# Designing a minibinder for an Eikenella Cro/CI regulator

The target is a Cro/CI family transcriptional regulator from Eikenella, possibly a single domain of it. The site is an exposed β-strand together with the loops and helical residues beside it. All structures and binding effects described here come from computation, and none has been measured.

Target sequence: MEKVPLLEYARKNGQYRTAKDLKISQGAVSKAISSGRNIFVYHKNGKLFAEEIRAFPVARHERREVG

Starting minibinder, 92 residues: NPPLPPLIIRRVLIVVEEDGEEVARTVTTIGRPGDPNPRRYERRADPDIGLAPFTSRAEREAVAREIAARYGVDYDEFLAFLDRLAAEAAAQ

Structure prediction before any mutation:
Amino acid sequence: MEKVPLLEYARKNGQYRTAKDLKISQGAVSKAISSGRNIFVYHKNGKLFAEEIRAFPVARHERREVG
Amino acid sequence: NPPLPPLIIRRVLIVVEEDGEEVARTVTTIGRPGDPNPRRYERRADPDIGLAPFTSRAEREAVAREIAARYGVDYDEFLAFLDRLAAEAAAQ
């Protein structure tokens, strides 16, 4: 199964085309990318998916630098 | 007691055909790693919201009660986590 980060999918196809492919607005695509969300796009059984996996509680090794 | 594994929240948008048109649907599953029967929540996607599985506060509260009861996590902490996920997805 080949999963592509949403950012890479949008760079290759454009945000407008990505929004059309996922049946969501370009604004939703833009915000997902600009917020740095780890979303992956893939095909399975001829269908298009977008997936995000999160953990609760948040993993410690993913802590941001202290500003 | 051994530490409990984290809950895994998997949010999936799938493009499906309904009544001859392609539409987006979101599916959220919440459970421990390896759980054969995680809790599953399916919603129709709002095109303007994208991957936003629980958009209303009442829905997030109901889900948090179910998850806290089923998995023993703190209700207030998990509800706050869901609120943050919703805010990330629905930023306008």

The starting binder's first strand, from Leu7 to Val15, pairs through backbone hydrogen bonds with the target strand spanning Leu48 to Phe56. Its second helix covers target Arg54 and Phe56, and a loop reaches target Ser25 and Arg37. Each trial makes substitutions in the best binder so far, called the parent, and is compared with it.

## The paired strand and neighbouring helix

Trial 1: What does I9Y+F81I do?

Prediction: Computed binding goes down sharply. In the parent, binder Ile9 lies against target Arg54 and binder Phe81 against target Phe56. The variant cannot be placed reliably on the target. A bulkier strand residue and a missing helix ring could each upset the fit.

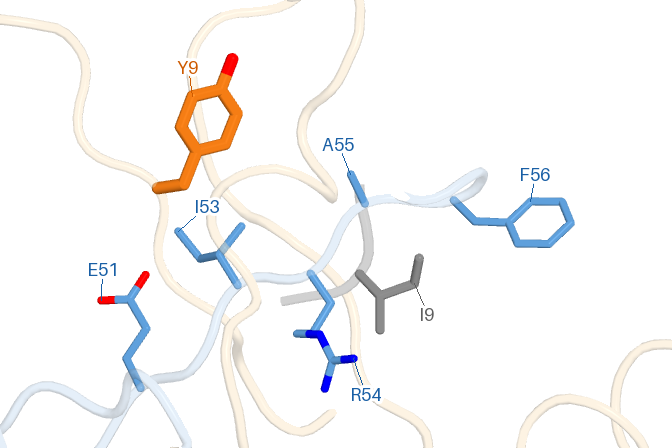
I9Y is laid onto the parent's pose near target Ile53, Arg54 and Phe56, with the old side chain gray, the new one orange and target residues blue. In every panel, a dashed line is a polar contact in that particular model; the text counts only contacts that most of the models share.

Trial 2: How does A90E, near the end of the second helix, fare?

Prediction: Predicted affinity is about the same, and the parent stays. Neither alanine nor glutamate makes a lasting target contact here, which may explain the indifference.

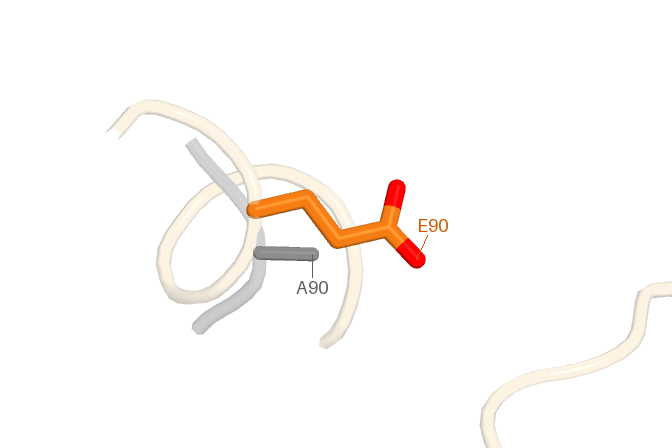
A90E is shown with no target residue close enough to draw.

Trial 3: What follows from I8T in the first strand?

Prediction: The variant is predicted to bind better and becomes the parent. Binder Ile8 only grazes target Ile53, Arg54 and Ala55, and Thr8 still grazes the first two. Threonine suits strands and is more polar, perhaps useful in a lightly engaged position, but the contacts do not explain the gain.

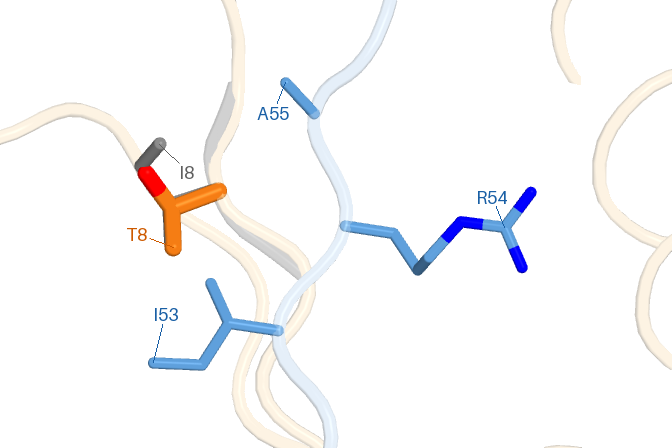
I8T is shown beside target Ile53, Arg54 and Ala55.

## Along the strand and its flanks

Trial 4: What happens with V15G+E22M?

Prediction: This is a predicted loss. Binder Val15 rests against target Leu22, Lys23 and Leu48, with a backbone hydrogen bond to Leu48, whereas glycine only skims the area. In the binder's second strand, Met22 still touches target Lys23 but lacks glutamate's salt bridge. Lost packing, glycine's flexibility or the missing charge could each contribute.

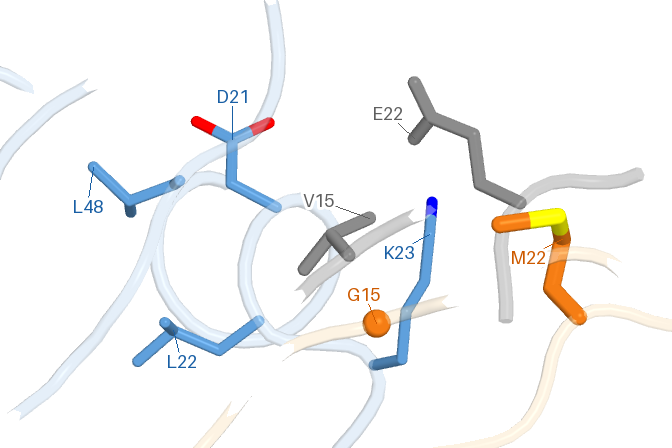
V15G+E22M is shown with target Asp21, Leu22, Lys23 and Leu48.

Trial 5: How does R10I+V15I compare with the parent?

Prediction: Predicted affinity is far lower. Binder Ile10 keeps arginine's contact with target Ile53 but gives up the salt bridge to target Glu51. Binder Ile15 stays against target Leu22 and Lys23 while losing Leu48. These changes do not reveal which substitution is costly.

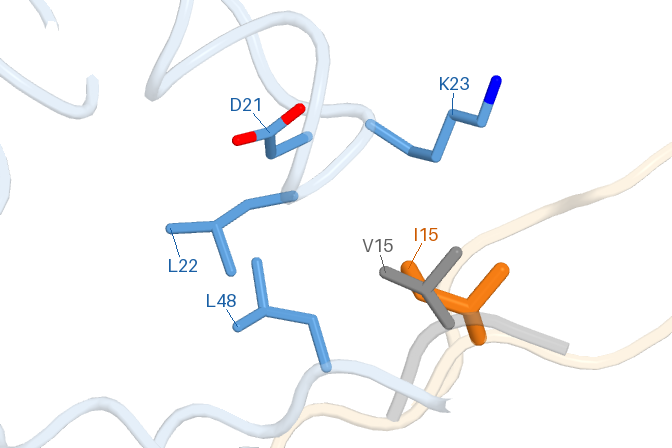
V15I is shown near target Leu22, Lys23 and Leu48.

Trial 6: What is the effect of P6L+V73I+E88D?

Prediction: The result is a much poorer predicted binder. In the parent, Pro6 brushes target Phe56 and Pro57, Val73 leans on Phe56, and Glu88 forms a salt bridge with target Arg54. A shorter aspartate might struggle to reach that arginine, but the variant's placement is too uncertain to tell.

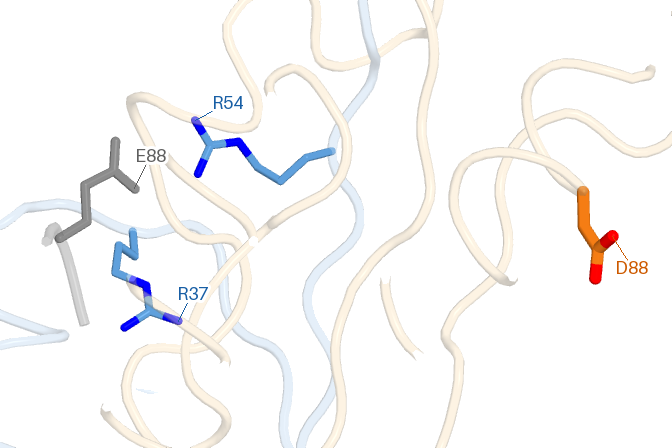
E88D is laid onto the parent's pose near target Arg37 and Arg54.

Trial 7: What comes of I9L+L13A+V16I?

Prediction: Computed binding drops steeply. The binder sits differently: its residue 13 trades a backbone bond with target Ala50 for bonds with Glu52 and Arg54. Binder residue 9 moves from target Arg54 to Ile39, Ala50 and Glu52, and residue 16 from target Lys47 to Val58. The original side chains probably help set the strand's alignment.

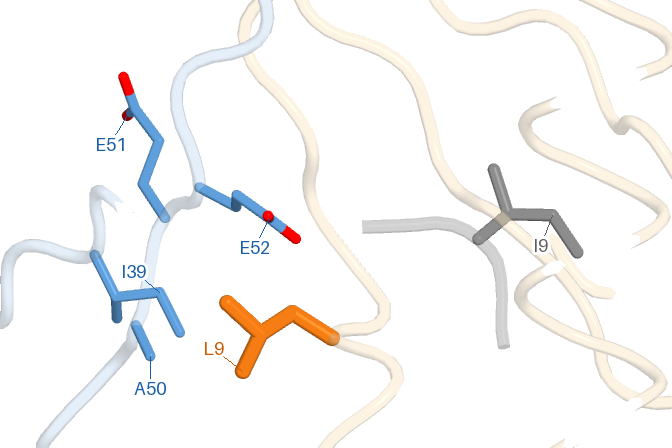
I9L is shown near target Ile39, Ala50 and Glu52, with the parent laid onto the new pose.

Trial 8: What does A90E do now that the parent carries Thr8?

Prediction: It is predicted to bind worse. Binder Ala90 has a faint contact with target Lys31, which glutamate does not maintain. So small a change hardly explains the result, and the neutral outcome in trial 2 argues against a general rule.

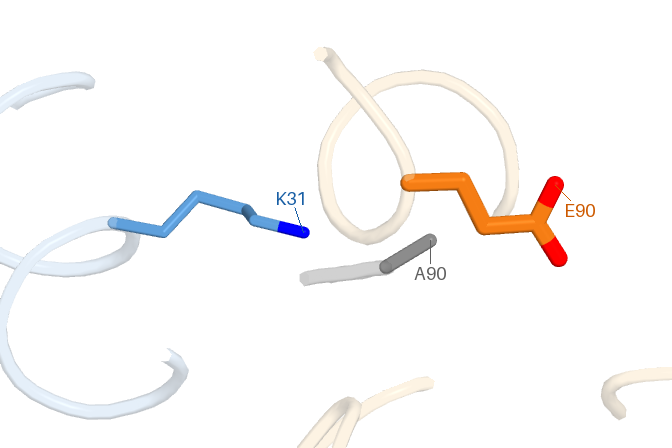
A90E is shown with target Lys31.

Trial 9: How does the binder respond to R11I+V15T?

Prediction: Predicted affinity is higher, and both substitutions carry forward. Binder Arg11 forms a salt bridge with target Glu52 but also sits near target Arg37 and Arg54. Isoleucine keeps the backbone bond to Glu52 and plausibly relieves that repulsion. Binder Thr15 touches target Lys23 and Lys47, giving up Leu22 and Leu48, so the Leu48 backbone bond appears dispensable. Neither substitution is tested alone.

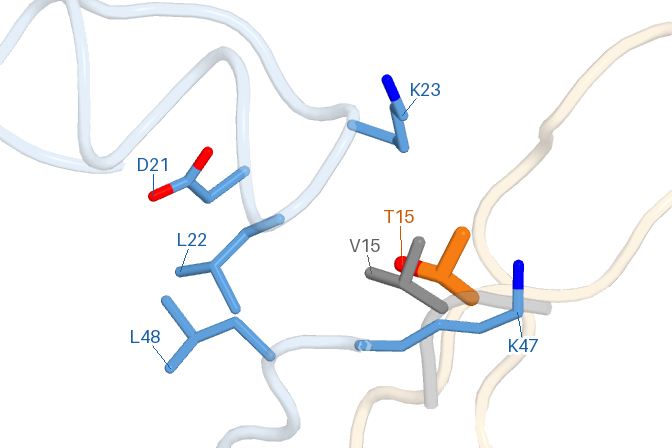
V15T is shown among target Leu22, Lys23, Lys47 and Leu48.

## Around target Lys23 and Glu51

Trial 10: Where does I14E+A24P+A90E lead?

Prediction: Computed binding goes up, making this the parent. Binder Glu14 lies against target Phe49 as isoleucine does, and binder Pro24 retains alanine's contact with target Lys23. Binder Glu90 loses the light touch on target Lys31, while binder Leu13 gains packing against target Ala50. The cause is unclear, though A90E alone has given no predicted benefit.

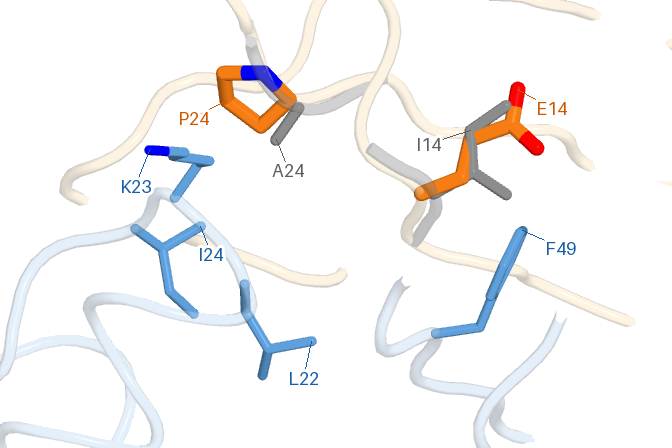
I14E+A24P is shown with target Leu22, Lys23, Ile24 and Phe49.

Trial 11: What does P6V+E22R bring?

Prediction: Computed binding is essentially unchanged, so the parent stays. Binder residue 6 remains on the fringe of target Phe56 and Pro57. Binder Arg22 loses the salt bridge to target Lys23 and approaches the like-charged target Lys47, suggesting that this bridge is not essential.

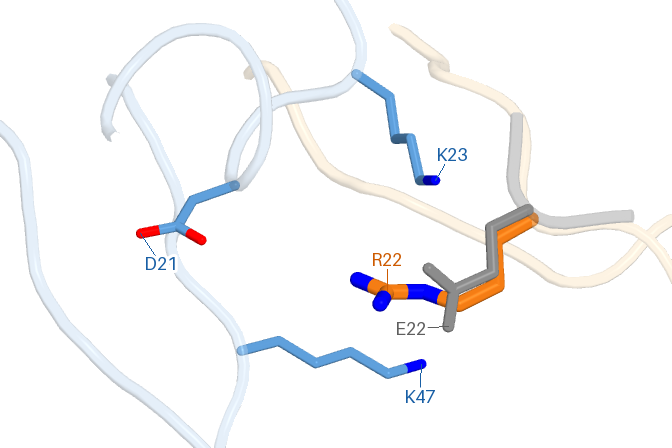
E22R is shown near target Asp21, Lys23 and Lys47.

Trial 12: How does T8I+R10M turn out?

Prediction: Predicted affinity holds level, and neither substitution is kept. Binder Ile8 regains slight contact with target Ala55. Binder Met10 still lies along target Ile53 but loses the salt bridge to Glu51 and hydrogen bond to Tyr42. It also removes a positive charge near target Lys3, so opposing effects may cancel.

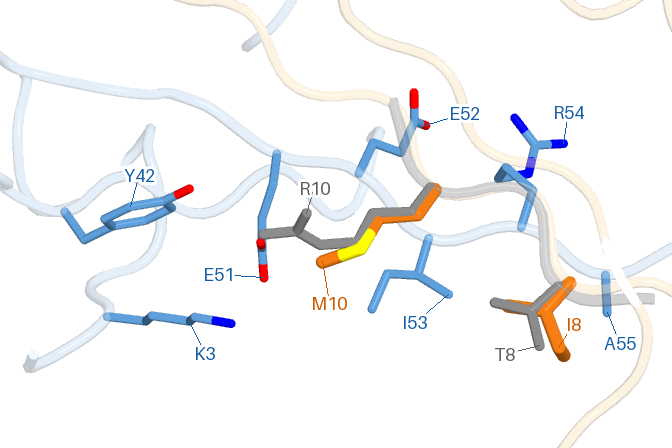
T8I+R10M is shown with target Lys3, Tyr42, Glu51, Ile53 and Ala55.

## The binder's central loop

Trial 13: What happens with I9T+L51F?

Prediction: The pair gives a large predicted loss. Binder Thr9 keeps the backbone bond to target Arg54 but loses isoleucine's packing against Arg54 and Ala55. Binder Phe51 keeps target Arg37 and Ala50 while exchanging Glu51 and Glu52 for Ile24, Ala32 and Ile39. Threonine may cover too little surface, or the ring may be too bulky.

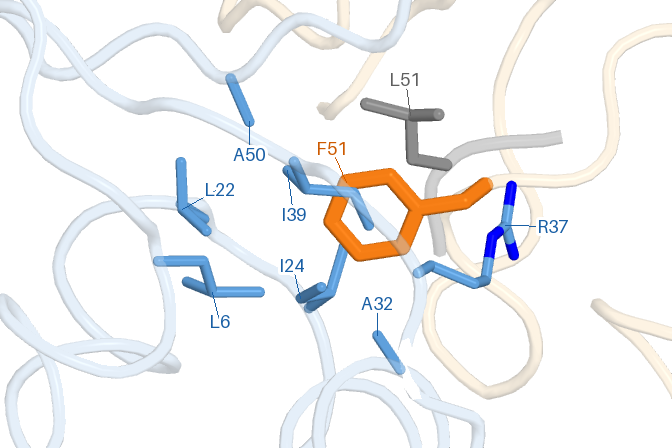
L51F is shown among target Ile24, Ala32, Arg37, Ile39 and Ala50.

Trial 14: What is the effect of D48P?

Prediction: The variant is predicted to bind far worse. Both side chains merely brush target Ser25 and Ala28, although binder Leu51 shifts from target Glu51 toward Ile39. The direct contacts explain little. Proline restricts the backbone and removes both an amide hydrogen and aspartate's charge, which may disturb the loop's shape.

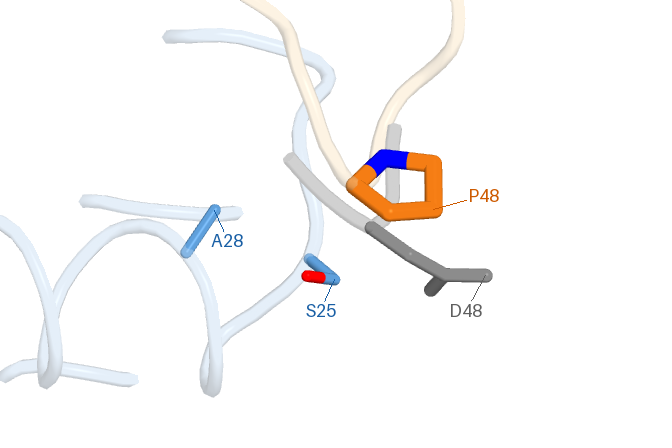
D48P is shown beside target Ser25 and Ala28.

Trial 15: How does I11Y+P47Q fare?

Prediction: There is no clear change in computed binding, and the parent is retained. Binder Tyr11 adds a hydrogen bond to target Glu52 and rests against Glu52 and Arg54. Binder Gln47 keeps proline's bonds to target Ser25, adding a bond to the Lys23 backbone and contact with Ile24. Packing lost at binder Ile9 and Leu13 may offset these additions.

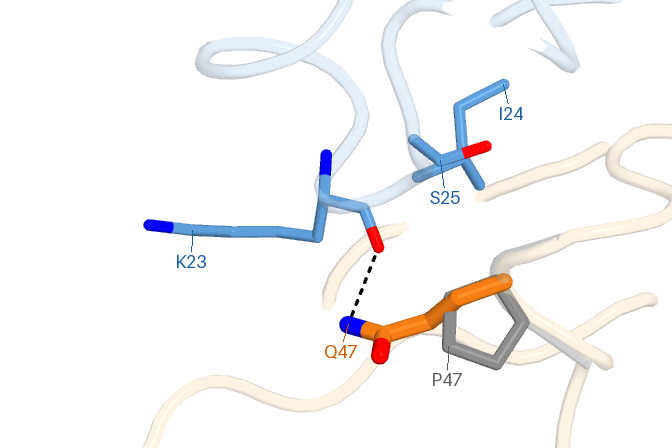
P47Q is shown with target Lys23, Ile24 and Ser25.

Trial 16: What follows from L7Y+L51M?

Prediction: Predicted affinity is lower. Binder Tyr7 keeps the backbone bond to target Phe56, but its side chain leaves that ring for Val58. Binder Met51 trades target Glu52 for Ile39. Binder Ile9 and Glu77 also lose packing, so a looser fit around target Arg54 to Phe56 is one possible cause.

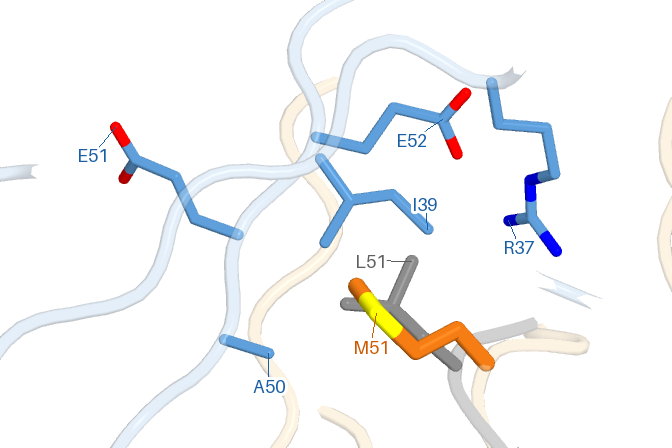
L51M is shown near target Arg37, Ile39, Ala50, Glu51 and Glu52.

## Around target Phe56 and Arg54

Trial 17: What does L7F do by itself?

Prediction: It makes a poorer predicted binder. Binder Phe7 preserves leucine's contacts with target Phe56 and adds Val58, while binder Leu51 gains target Ile39. No lost contact accounts for the result. Together with the tyrosine variant, it suggests that an aromatic ring fits here less well than leucine.

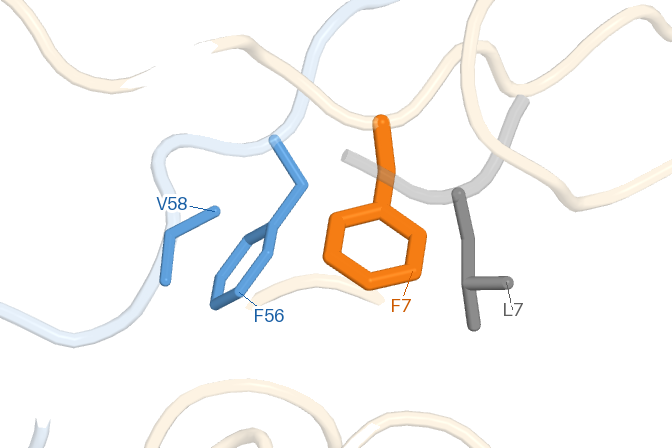
L7F is shown with target Phe56 and Val58.

Trial 18: How does E77D compare?

Prediction: Predicted affinity is much the same, and the substitution is not adopted. Binder Asp77 meets target Phe56 just as glutamate does, so the length of this acidic side chain seems to matter little.

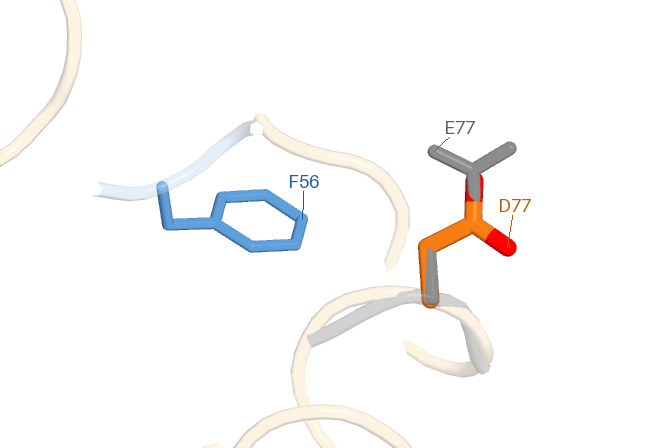
E77D is shown beside target Phe56.

Trial 19: What comes of R10N+R84W+E88Y?

Prediction: Computed binding falls a long way. Binder Asn10 replaces the salt bridge to target Glu51 with a hydrogen bond and loses Tyr42. Binder residue 84 goes from grazing target Val58 to lying against Arg37 and Arg54. Binder Tyr88 gives up the Arg54 salt bridge for target Lys31 and Ser35, and binder Leu85 also loses Arg54. The large rings may displace the helix, but their effect cannot be separated from that of R10N.

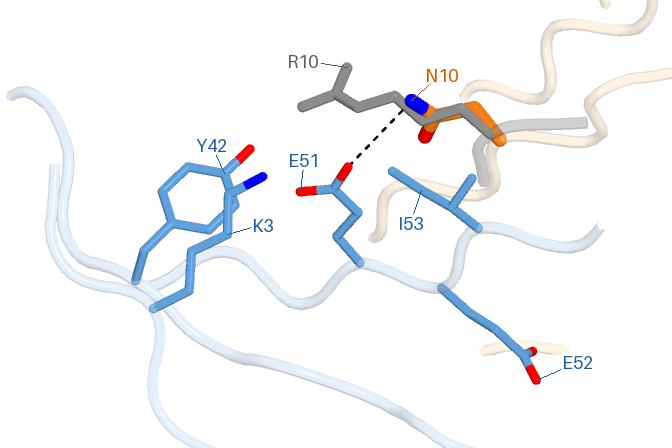
R10N is shown with target Lys3, Tyr42, Glu51 and Ile53.

## The whole interface

The best design comes from trial 10 and carries I8T+R11I+I14E+V15T+A24P+A90E. It is predicted to bind far better than the starting design, and its interface is modelled with confidence.

Final sequence: NPPLPPLTIRIVLETVEEDGEEVPRTVTTIGRPGDPNPRRYERRADPDIGLAPFTSRAEREAVAREIAARYGVDYDEFLAFLDRLAAEAEAQ

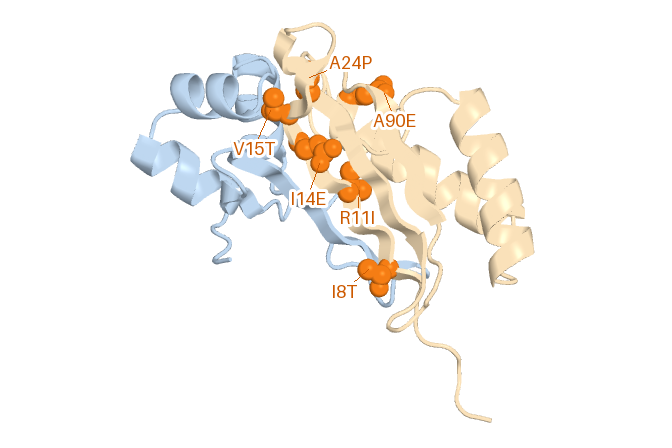
The final complex shows the target in pale blue and the binder in pale orange, with side chains that differ from the start as orange spheres.

What does this target want from a binder? The predictions favor a strand whose positions 7, 9, 11 and 13 form backbone bonds with target Phe56, Arg54, Glu52 and Ala50, respectively. Aliphatic side chains suit binder Leu7, Ile9 and Leu13. Position 11 appears to prefer an uncharged residue beside the target's arginines, and threonine works at positions 8 and 15. Of the retained substitutions, only I8T shows a predicted gain by itself.

Around that strand, the favored design surrounds target Phe56 with binder Val73, Phe78, Phe81 and either acidic residue at position 77. Binder Leu85 and Glu88 meet target Arg54, while the loop backbone at binder Pro47 and Leu51 bonds to target Ser25 and Arg37. The salt bridges from binder Arg10 and Glu22 appear replaceable in some combinations.

The predictions most directly disfavor proline at binder position 48 and an aromatic ring at position 7. With less certainty, because the substitutions come in groups, they also argue against replacing Ile9, trimming Leu13, placing glycine at position 15, or adding large rings at positions 51, 84 and 88. Extra contacts alone do not reliably raise predicted affinity.